The target is a HIT family protein from Gammaproteobacteria.

Target sequence: MTDFSLHPQLEADCHWVGRLENCQILLHHNAGVPWYIVVPETAAGELHEMGMAERADVDWVLDAMARFIKHHHGSERINLGAIGNRVPQLHIHVIGRSEGDPCWPDAVWGHLPEGPAWSEAAIEAIRQQAPVEA

Starting antibody Fv, numbered sequentially along each chain: VH: QVQLVQSGAEVKKPGSSVKVSCKASGGIFLKYFIHWVRQAPGQGLEWMGIIRQISGRTYYNQRFKGRVTITADESTSTAYMELSSLRSEDTAVYYCARSEFDPRSYSYMDVWGQGTLVTVSS VL: DIVMTQTPLSLSVTPGQPASISCRSSQSLPTNSVFLYLHWYLQKPGQSPQLLIYEISNRFSGVPDRFSGSGSGTDFTLKISRVEAEDVGVYYCMQSYLRVFTFGQGTKLEIK

In silico complex, binder last:
């Protein structure tokens, strides 16, 4: 419990949104797409290493975040990915996608151009509307 | 159709513990959350806590100061609430109630048990 | 904890007349989200509570259309357009924002 800490690269790349169940919810700084990251508070390095009980909580969180992203941002689709090649701490990207976004129809990982930042007002709105707590 | 049937009334002495059961029928037990809510005589409803049966994860109202423990037994589709260090003010009807596993509908209780009266007296 | 305050605590209504019950939260509840965190329950005399309205304004299955819910932010309202004898009981609002749920004190509805 008290030993969990967020990987420094995730802290550097993201705004903290809140906590849902045993997961930290982050928002990537690049506002080119609605790009959230779910970080389970776990020692497991990959999803298949998690026990069934812990995995069910993560699945529930991913479902909640996908619904929020579609509603809040009007996204047409959700892309999911767990890509631990550079940051090995388990983290799952949950990304809102729509026709006309900078990478459509391709994946955003490794391809998203530098985009605008989120305004402070947008971040606060997200924190207030997302299914999280501080 | 989901139904919740609770154990019968209990009379307890101060300082003891009580364990109330809540047996679910219908639906898939692991796809429920079970809440416990109490109501002292002539008083309103007080939420006590919730269990996510699939993970066993629990959240409690801190007003009970660690005296409440909620558990579940998948093999019997039964949830339990244990309240320890009983006081006379713990005299109440204790309800179990379920909500669906879904992230949208988990937050409201759509099926309620019949209630279990627990009386704490010397 | 989020404190939920109901007014009035008691309401006596002539059959056929409207009734309105207010519920105020100690902090704002999100109301422009897919997740809505304010619900209403009815406890009829001698019975367990039953879900009446979920997510501010949605009537639960079997609830007559004379019941309606509304509100946002900190202020929420349950209305009954024409009170009937079967509506007697105690009405509770409940917030489900964050992991600790809280009920209002209850509003007892009686028939004059």
């Amino acid at each position: 419990m008290t030993d969990f800490s967020l990987h420094p690269q995730l802290e550097a790349d993201c705004h903290w949104v809140g906590r849902l169940e045993n997961c930290q919810i982050l928002l990537h700084h690049n506002a080119g797409v609605p790009w959230y990251i779910v970080v389970p508070e776990t020692a497991a390095g990959e999803l298949h290493e998690m026990g069934m009980a812990e995995r069910a909580d993560v699945d529930w969180v991913l479902d909640a975040m996908a619904r929020f992203i579609k509603h809040h941002h009007g996204s047409e689709r959700i892309n999911l990915g767990a890509i631990g090649n550079r940051v090995p701490q388990l983290h799952i990207h949950v990304i809102g996608r729509s026709e006309g976004d900078p990478c459509w129809p391709d994946a955003v990982w490794g391809h998203l151009p530098e985009g605008p930042a989120w305004s402070e007002a947008a971040i606060e709105a997200i924190r207030q509307q997302a299914p999280v707590e501080a | 159709q989901v139904q919740l049937v609770q154990s019968g009334a209990e009379v307890k002495k101060p300082g003891s513990s009580v364990k109330v059961s809540c047996k679910a029928s219908g639906g898939i037990f692991l796809k429920y959350f079970i809440h416990w809510v109490r109501q002292a005589p002539g008083q309103g409803l007080e939420w006590m806590g919730i269990i996510r049966q699939i993970s066993g994860r629990t959240y409690y109202n801190q007003r009970f100061k660690g005296r409440v423990t909620i558990t579940a037994d998948e093999s019997t589709s039964t949830a339990y609430m244990e309240l320890s260090s009983l006081r006379s003010e713990d005299t109440a009807v204790y309800y179990c109630a379920r909500s669906e596993f879904d992230p949208r509908s988990y937050s409201y209780m759509d099926v309620w048990g019949q209630g279990t009266l627990v009386t704490v007296s010397s | 904890d989020i404190v939920m305050t109901q007014t009035p605590l008691s309401l006596s209504v002539t059959p056929g007349q409207p009734a309105s019950i207010s519920c105020r939260s100690s902090q704002s509840l999100p109301t422009n989200s897919v997740f809505l965190y304010l619900h209403w329950y009815l406890q009829k005399p001698g019975q367990s509570p039953q879900l009446l309205i979920y997510e501010i304004s949605n009537r639960f299955s079997g609830v007559p259309d004379r019941f309606s819910g509304s509100g946002s932010g900190t202020d929420f309202t349950l209305k009954i357009s024409r009170v009937e004898a079967e509506d007697v009981g105690v009405y509770y609002c409940m917030q489900s924002y964050l992991r600790v749920f809280t009920f209002g004190q209850g509003t007892k509805l009686e028939i004059k």

Every structure and every shift in binding we discuss is a computed prediction, and none has been checked by measurement.

## Variant 1: VL Leu98Asn

We begin in CDR-L3 with VL Leu98Asn, replacing a leucine that only grazes the target's Val132 and Glu133. The prediction is a binder likely tighter than the starting design.

The asparagine hydrogen-bonds to the backbone of target Ala134, so a polar amide may suit this exposed end of the chain. This variant becomes our template, the best design so far, on which the next swap is made.

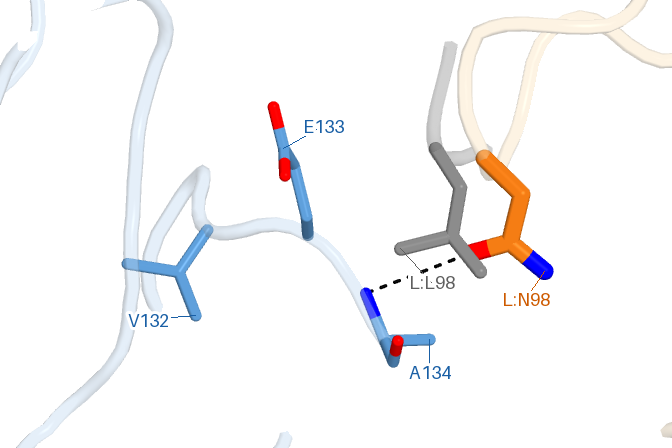
VL Leu98Asn, with the old side chain in gray, the new one in orange, and target Val132, Glu133 and Ala134 in blue. Each close-up shows one of several predicted models, with close polar atoms joined by dashes; the description keeps to bonds found in a majority of the models.

## Variant 2: VL Tyr97Arg

Next door, VL Tyr97Arg replaces a tyrosine that brushes target Gln128. This variant is predicted to bind more tightly than the template.

The arginine hydrogen-bonds to the backbone of target Gln128, Ala130 and Val132, where a helix gives way to a loop. Helix ends tend to expose carbonyl oxygens, and a long, positive side chain with several donors probably serves them well. We keep the swap.

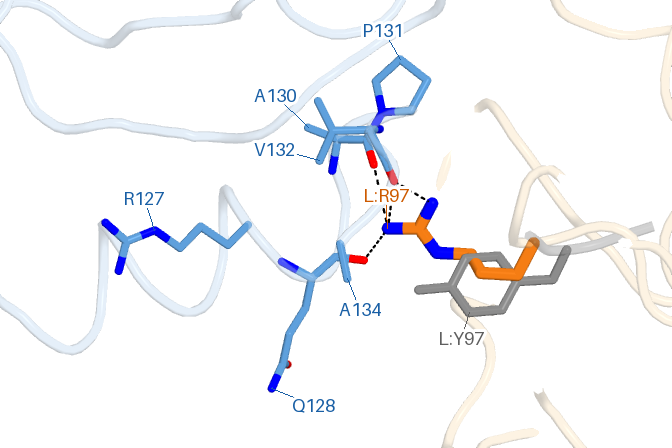
VL Tyr97Arg beside target Gln128, Ala130 and Val132.

## Variant 3: VH Tyr59Asn and Arg104Glu

Here we pair VH Tyr59Asn in CDR-H2 with VH Arg104Glu in CDR-H3. The tyrosine lies against target Glu21 and hydrogen-bonds to it, while the arginine skims target Arg67. The model expects binding to hold.

The asparagine finds no lasting contact, the glutamate forms a salt bridge with Arg67, and VH Phe33 settles against target Trp60. A gain may be offsetting a loss, or neither may matter much. The template stays.

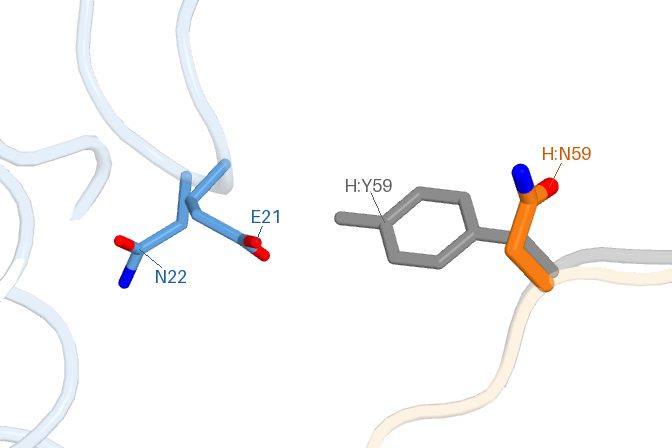
VH Tyr59Asn near target Glu21 and Asn22.

## Variant 4: VH Phe101Asp and VL Asn98Leu

VH Phe101Asp replaces a CDR-H3 ring that rests on target Trp60. With it, VL Asn98Leu restores the original leucine, replacing an asparagine that by now only brushes target Glu133 and Ala134. The computed result is a binder likely tighter than the template.

The aspartate hardly reaches Trp60, and the leucine packs against Glu133. CDR-H2 also trades partners. VH Arg52 leaves target Glu21 and bonds to the backbone of target Ala56, while VH Arg57 gives up its salt bridge to target Asp57 and gains packing and a backbone hydrogen bond at Glu21. That rearrangement may contribute, but we cannot credit either swap alone. Both carry forward.

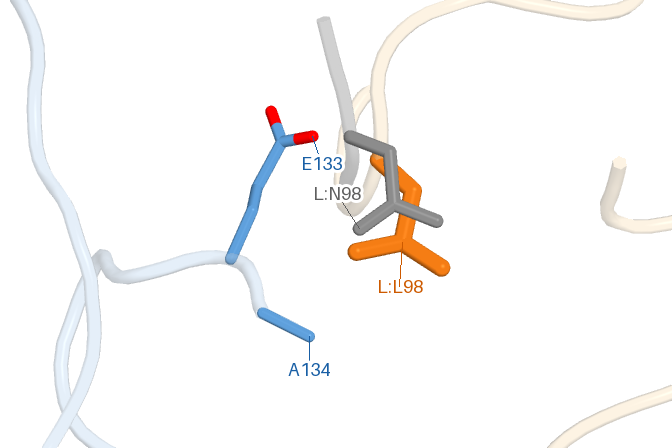
VL Asn98Leu next to target Glu133 and Ala134.

## Variant 5: VH Arg104Pro

VH Arg104Pro returns us to the arginine that skims target Arg67. This variant is predicted to bind about as tightly as the template.

The proline packs against Arg67, while VH Asp102 loses its salt bridge to that same residue. Perhaps one contact pays for the other. We leave the template unchanged.

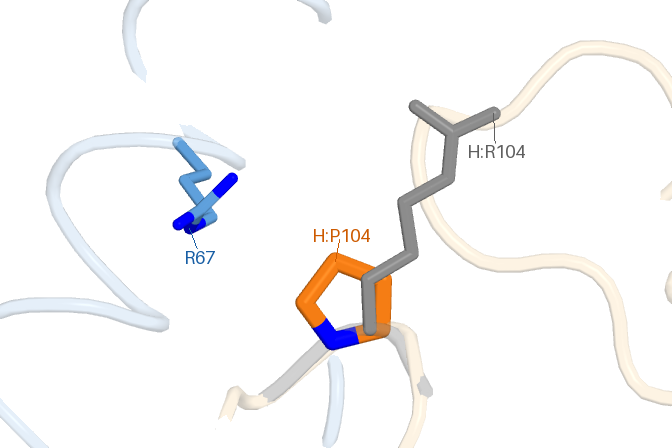
VH Arg104Pro with target Arg67.

## Variant 6: VL Asn32Gln

In CDR-L1, VL Asn32Gln lengthens an amide side chain that lightly touches target His71 and Gln129. The model expects binding to hold.

The glutamine touches the same pair just as lightly, so the extra reach apparently buys nothing. The asparagine stays.

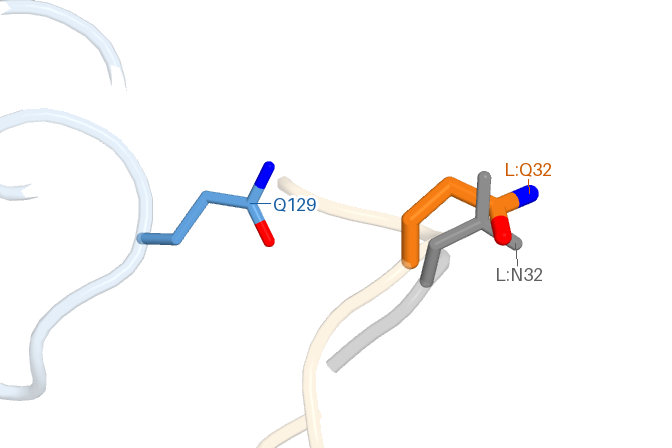
VL Asn32Gln near target Gln129.

## Variant 7: VH Phe33Tyr

VH Phe33Tyr adds a hydroxyl to a CDR-H1 ring that, in this template, just grazes target Trp60. The prediction puts the binder likely on par with the template.

The tyrosine does hydrogen-bond to Trp60. But a polar group often gives up water to make such a bond, which may explain the even trade. We keep the phenylalanine.

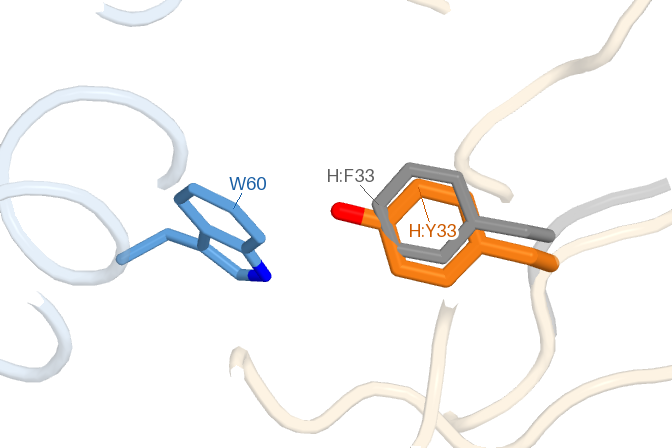
VH Phe33Tyr beside target Trp60.

## Variant 8: VH Tyr59Lys

VH Tyr59Lys puts a positive charge in place of a tyrosine that no longer has a stable target contact. This variant is predicted to bind far less tightly than the template.

The lysine scarcely reaches target Glu133. VH Arg57 loses its packing against target Glu21 and Asn22 and its bond to the Glu21 backbone, and pairs with target Asp57, while VL Arg99 comes to rest on target Trp60. Asparagine was tolerated here, albeit in an earlier double swap, so the likelier problem is the added charge disturbing nearby arginines. We set the swap aside.

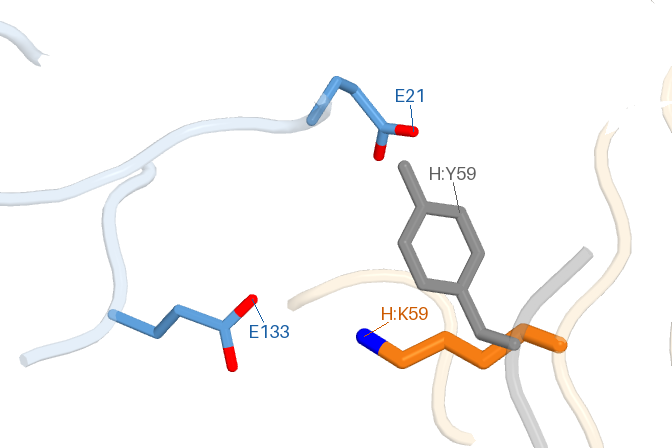
VH Tyr59Lys with target Glu21 and Glu133.

## Variant 9: VH Ile54Val and Ser55Glu

Now take VH Ile54Val together with VH Ser55Glu, where CDR-H2 faces a target helix. The isoleucine brushes target Ala56, and the serine sits against target Ala53 and hydrogen-bonds to target Asp57. The model expects binding to fall sharply.

It cannot place this binder reliably, so we have no new contacts to read. A larger, negative side chain beside Asp57 is a plausible cause, though the valine may share the blame. Neither swap is kept.

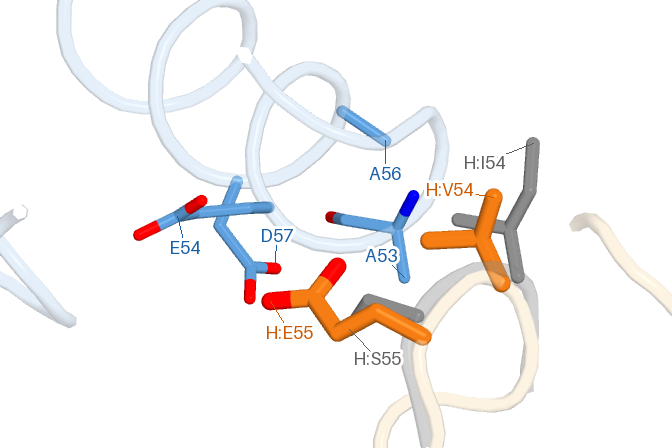
VH Ile54Val and Ser55Glu, laid onto the template's pose, with target Ala53, Glu54, Ala56 and Asp57.

## Variant 10: VH Pro103Tyr

VH Pro103Tyr replaces a CDR-H3 proline nestled against the helical target residues Trp60, Asp63 and Ala64. The computed outcome is a binder likely much looser than the template.

The tyrosine lies against target Arg67 instead, and VH Asp102 loses its salt bridge there. VH Arg57 also exchanges its bond to the target's Glu21 backbone for a salt bridge with target Asp57. The compact proline probably fits a spot too tight for tyrosine, and may shape the loop as well. It stays.

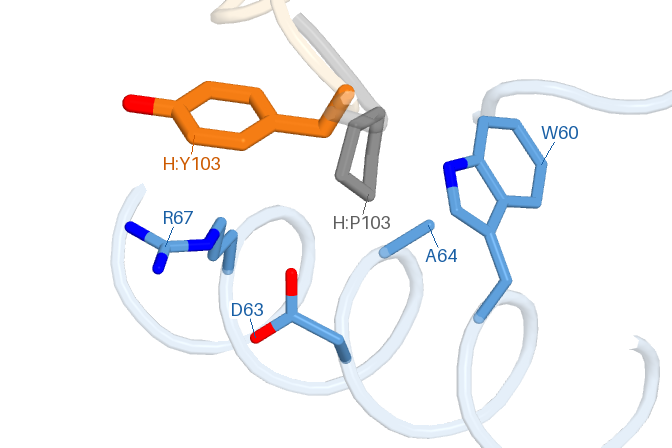
VH Pro103Tyr among target Trp60, Asp63, Ala64 and Arg67.

## Variant 11: VL Ser33His

Back in CDR-L1, VL Ser33His enlarges a serine that lightly touches target His71 and Gln129. This variant is predicted to bind less tightly than the template.

Yet the histidine packs against His71, and VL Asn32 gains hydrogen bonds to the side chain and backbone of Gln129. The contacts do not explain the loss. We keep the serine.

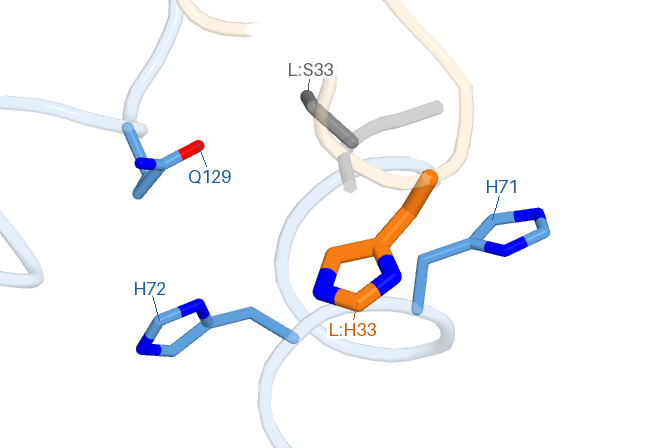
VL Ser33His near target His71, His72 and Gln129.

## Variant 12: VH Phe33Ile

VH Phe33Ile puts a branched aliphatic side chain in place of the ring that grazes target Trp60. The model expects binding to fall.

The isoleucine makes no lasting target contact. VH Ser55 loses its hydrogen bond to target Asp57, and VH Arg57 pairs with that aspartate while losing packing and a backbone bond at target Glu21. Since tyrosine was tolerated, an aromatic ring here may help hold CDR-H2 in position. The template stands.

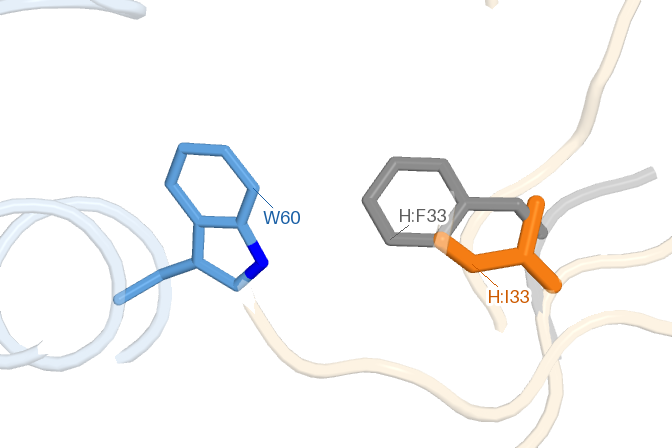
VH Phe33Ile beside target Trp60.

## Variant 13: VH Arg57Tyr

VH Arg57Tyr changes a busy residue. The arginine lies against target Glu21, Asn22 and Asp57, forms a salt bridge with Glu21 and bonds to its backbone, though it also sits near the positive target Arg19. The prediction is a binder likely far looser than the template.

The tyrosine retains only the packing against Glu21. Losing the charge pair and hydrogen bond seems to cost much more than any relief from Arg19 returns. The arginine stays.

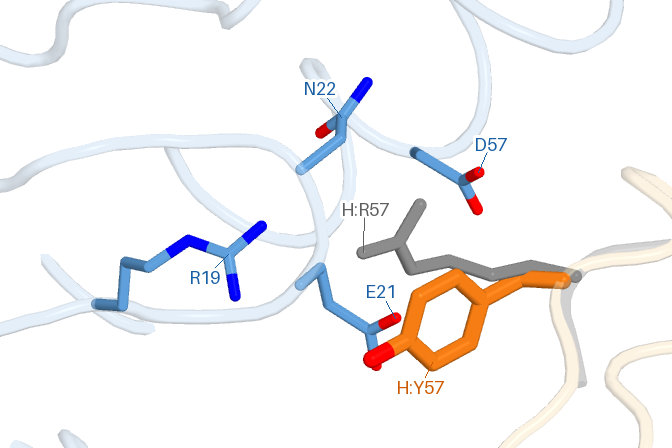
VH Arg57Tyr with target Arg19, Glu21, Asn22 and Asp57.

## Variant 14: VH Arg52Lys

VH Arg52Lys exchanges one positive residue for another. The arginine forms a salt bridge with target Asp57, bonds to the backbone of target Ala56 and rests on target Trp60. This variant is predicted to bind less tightly than the template.

The lysine pairs with target Glu21 instead. VH Arg57 shifts from Glu21 toward Asp57, and VH Ser55 comes off target Ala53, although the VH Asp101 backbone gains a bond to Trp60. Charge alone appears insufficient, probably because arginine's flat, many-donor tip can pack and bond at once. We keep it.

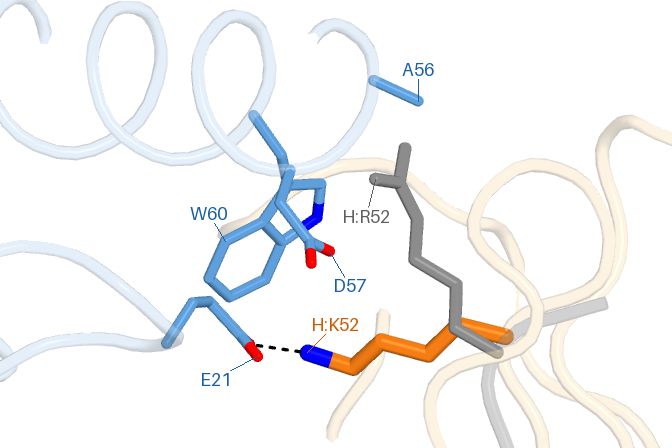
VH Arg52Lys among target Glu21, Ala56, Asp57 and Trp60.

## Variant 15: VL Phe35Tyr

VL Phe35Tyr adds a hydroxyl to the CDR-L1 ring seated against target Ala64, Phe68 and Pro131. The model expects binding to hold.

The tyrosine preserves that packing and adds a hydrogen bond to the Ala64 backbone. The ring on this hydrophobic patch seems to do the work, with little net help from the hydroxyl. The template is unchanged.

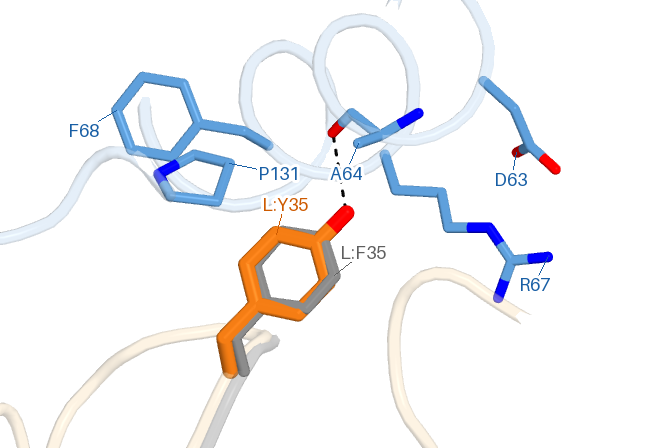
VL Phe35Tyr with target Ala64, Phe68 and Pro131.

## Variant 16: VH Asp102Ala and VL Arg97Asn

VH Asp102Ala removes an aspartate that pairs with target Arg67 but lies near the negative target Asp63. Alongside it, VL Arg97Asn replaces the arginine bonded to the backbone of target Gln128, Ala130 and Val132. The computed outcome is a binder likely much looser than the template.

No dependable structure of the complex emerges. Variant 5 lost the aspartate's salt bridge with no net cost, so suspicion leans toward the shortened VL side chain, but this pair cannot settle the matter. We take neither swap.

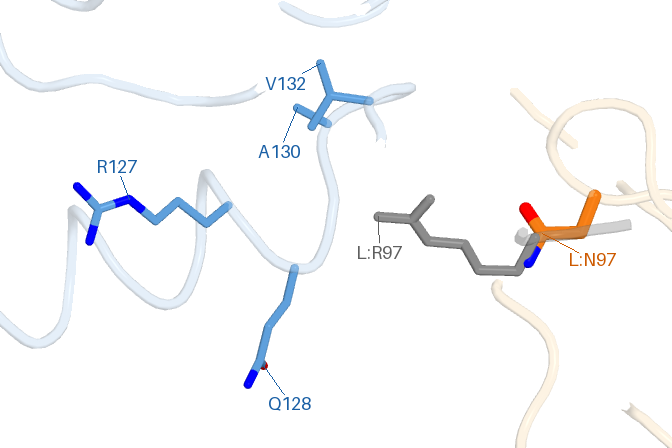
VL Arg97Asn near target Arg127, Gln128, Ala130 and Val132.

## Variant 17: VH Gln53Pro and Arg104Pro

VH Gln53Pro changes a CDR-H2 glutamine with no stable target contact, and VH Arg104Pro again replaces the arginine skimming target Arg67. This variant is predicted to bind more tightly than the template.

VH Pro53 has no lasting contact either. As before, VH Pro104 packs against Arg67 and VH Asp102 loses its salt bridge, but now the VH Asp101 backbone bonds to target Trp60. Since Arg104Pro alone was neutral, Gln53Pro appears to make the difference, by itself or in combination, perhaps by stiffening its loop. We keep both.

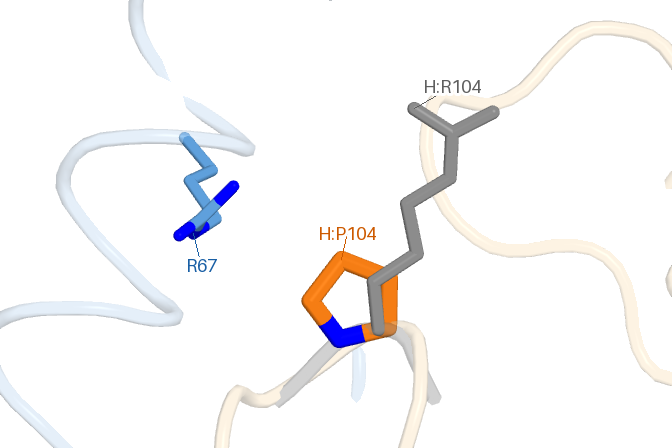
VH Arg104Pro beside target Arg67.

## What this target wants

Variant 17 is the best design overall, with a confidently modelled interface and predicted binding far stronger than at the start. It carries VH Gln53Pro, Phe101Asp and Arg104Pro, together with VL Tyr97Arg.

Final sequence: VH: QVQLVQSGAEVKKPGSSVKVSCKASGGIFLKYFIHWVRQAPGQGLEWMGIIRPISGRTYYNQRFKGRVTITADESTSTAYMELSSLRSEDTAVYYCARSEDDPPSYSYMDVWGQGTLVTVSS VL: DIVMTQTPLSLSVTPGQPASISCRSSQSLPTNSVFLYLHWYLQKPGQSPQLLIYEISNRFSGVPDRFSGSGSGTDFTLKISRVEAEDVGVYYCMQSRLRVFTFGQGTKLEIK

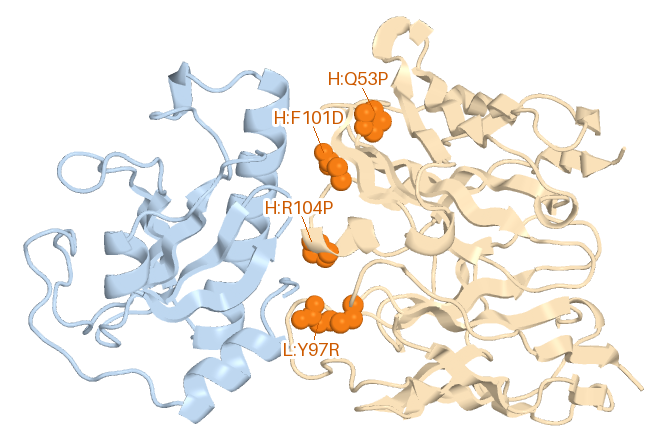
The whole final complex, with the target in pale blue, the binder in pale orange, and side chains that differ from the start as orange spheres.

The predictions favor arginine where the target offers acids or exposed backbone: VH Arg52 at target Asp57, VH Arg57 at target Glu21, and VL Arg97 along the backbone of target Ala130 and Val132. VL Arg99 also pairs with target Glu21 and Glu133, though no swap tests it.

Along the target's helical face, they favor compact residues and aromatic rings. VH Pro103 fits against target Trp60, Asp63 and Ala64, and the small VH Ser55 bonds to target Asp57. Phenylalanine or tyrosine serves at VH 33, which joins the untested VH Tyr106 at Trp60, and at VL 35, on target Ala64, Phe68 and Pro131. The prolines at VH 53 and 104 are favored as a pair.

They disfavor lysine at VH 52 or 59, tyrosine at VH 57 or 103, isoleucine at VH 33 and histidine at VL 33. They also disfavor VH Ile54Val with Ser55Glu, and VH Asp102Ala with VL Arg97Asn. An extra hydrogen bond often brings no predicted gain, so judge each swap also by what happens to its neighbors, especially the CDR-H2 arginines.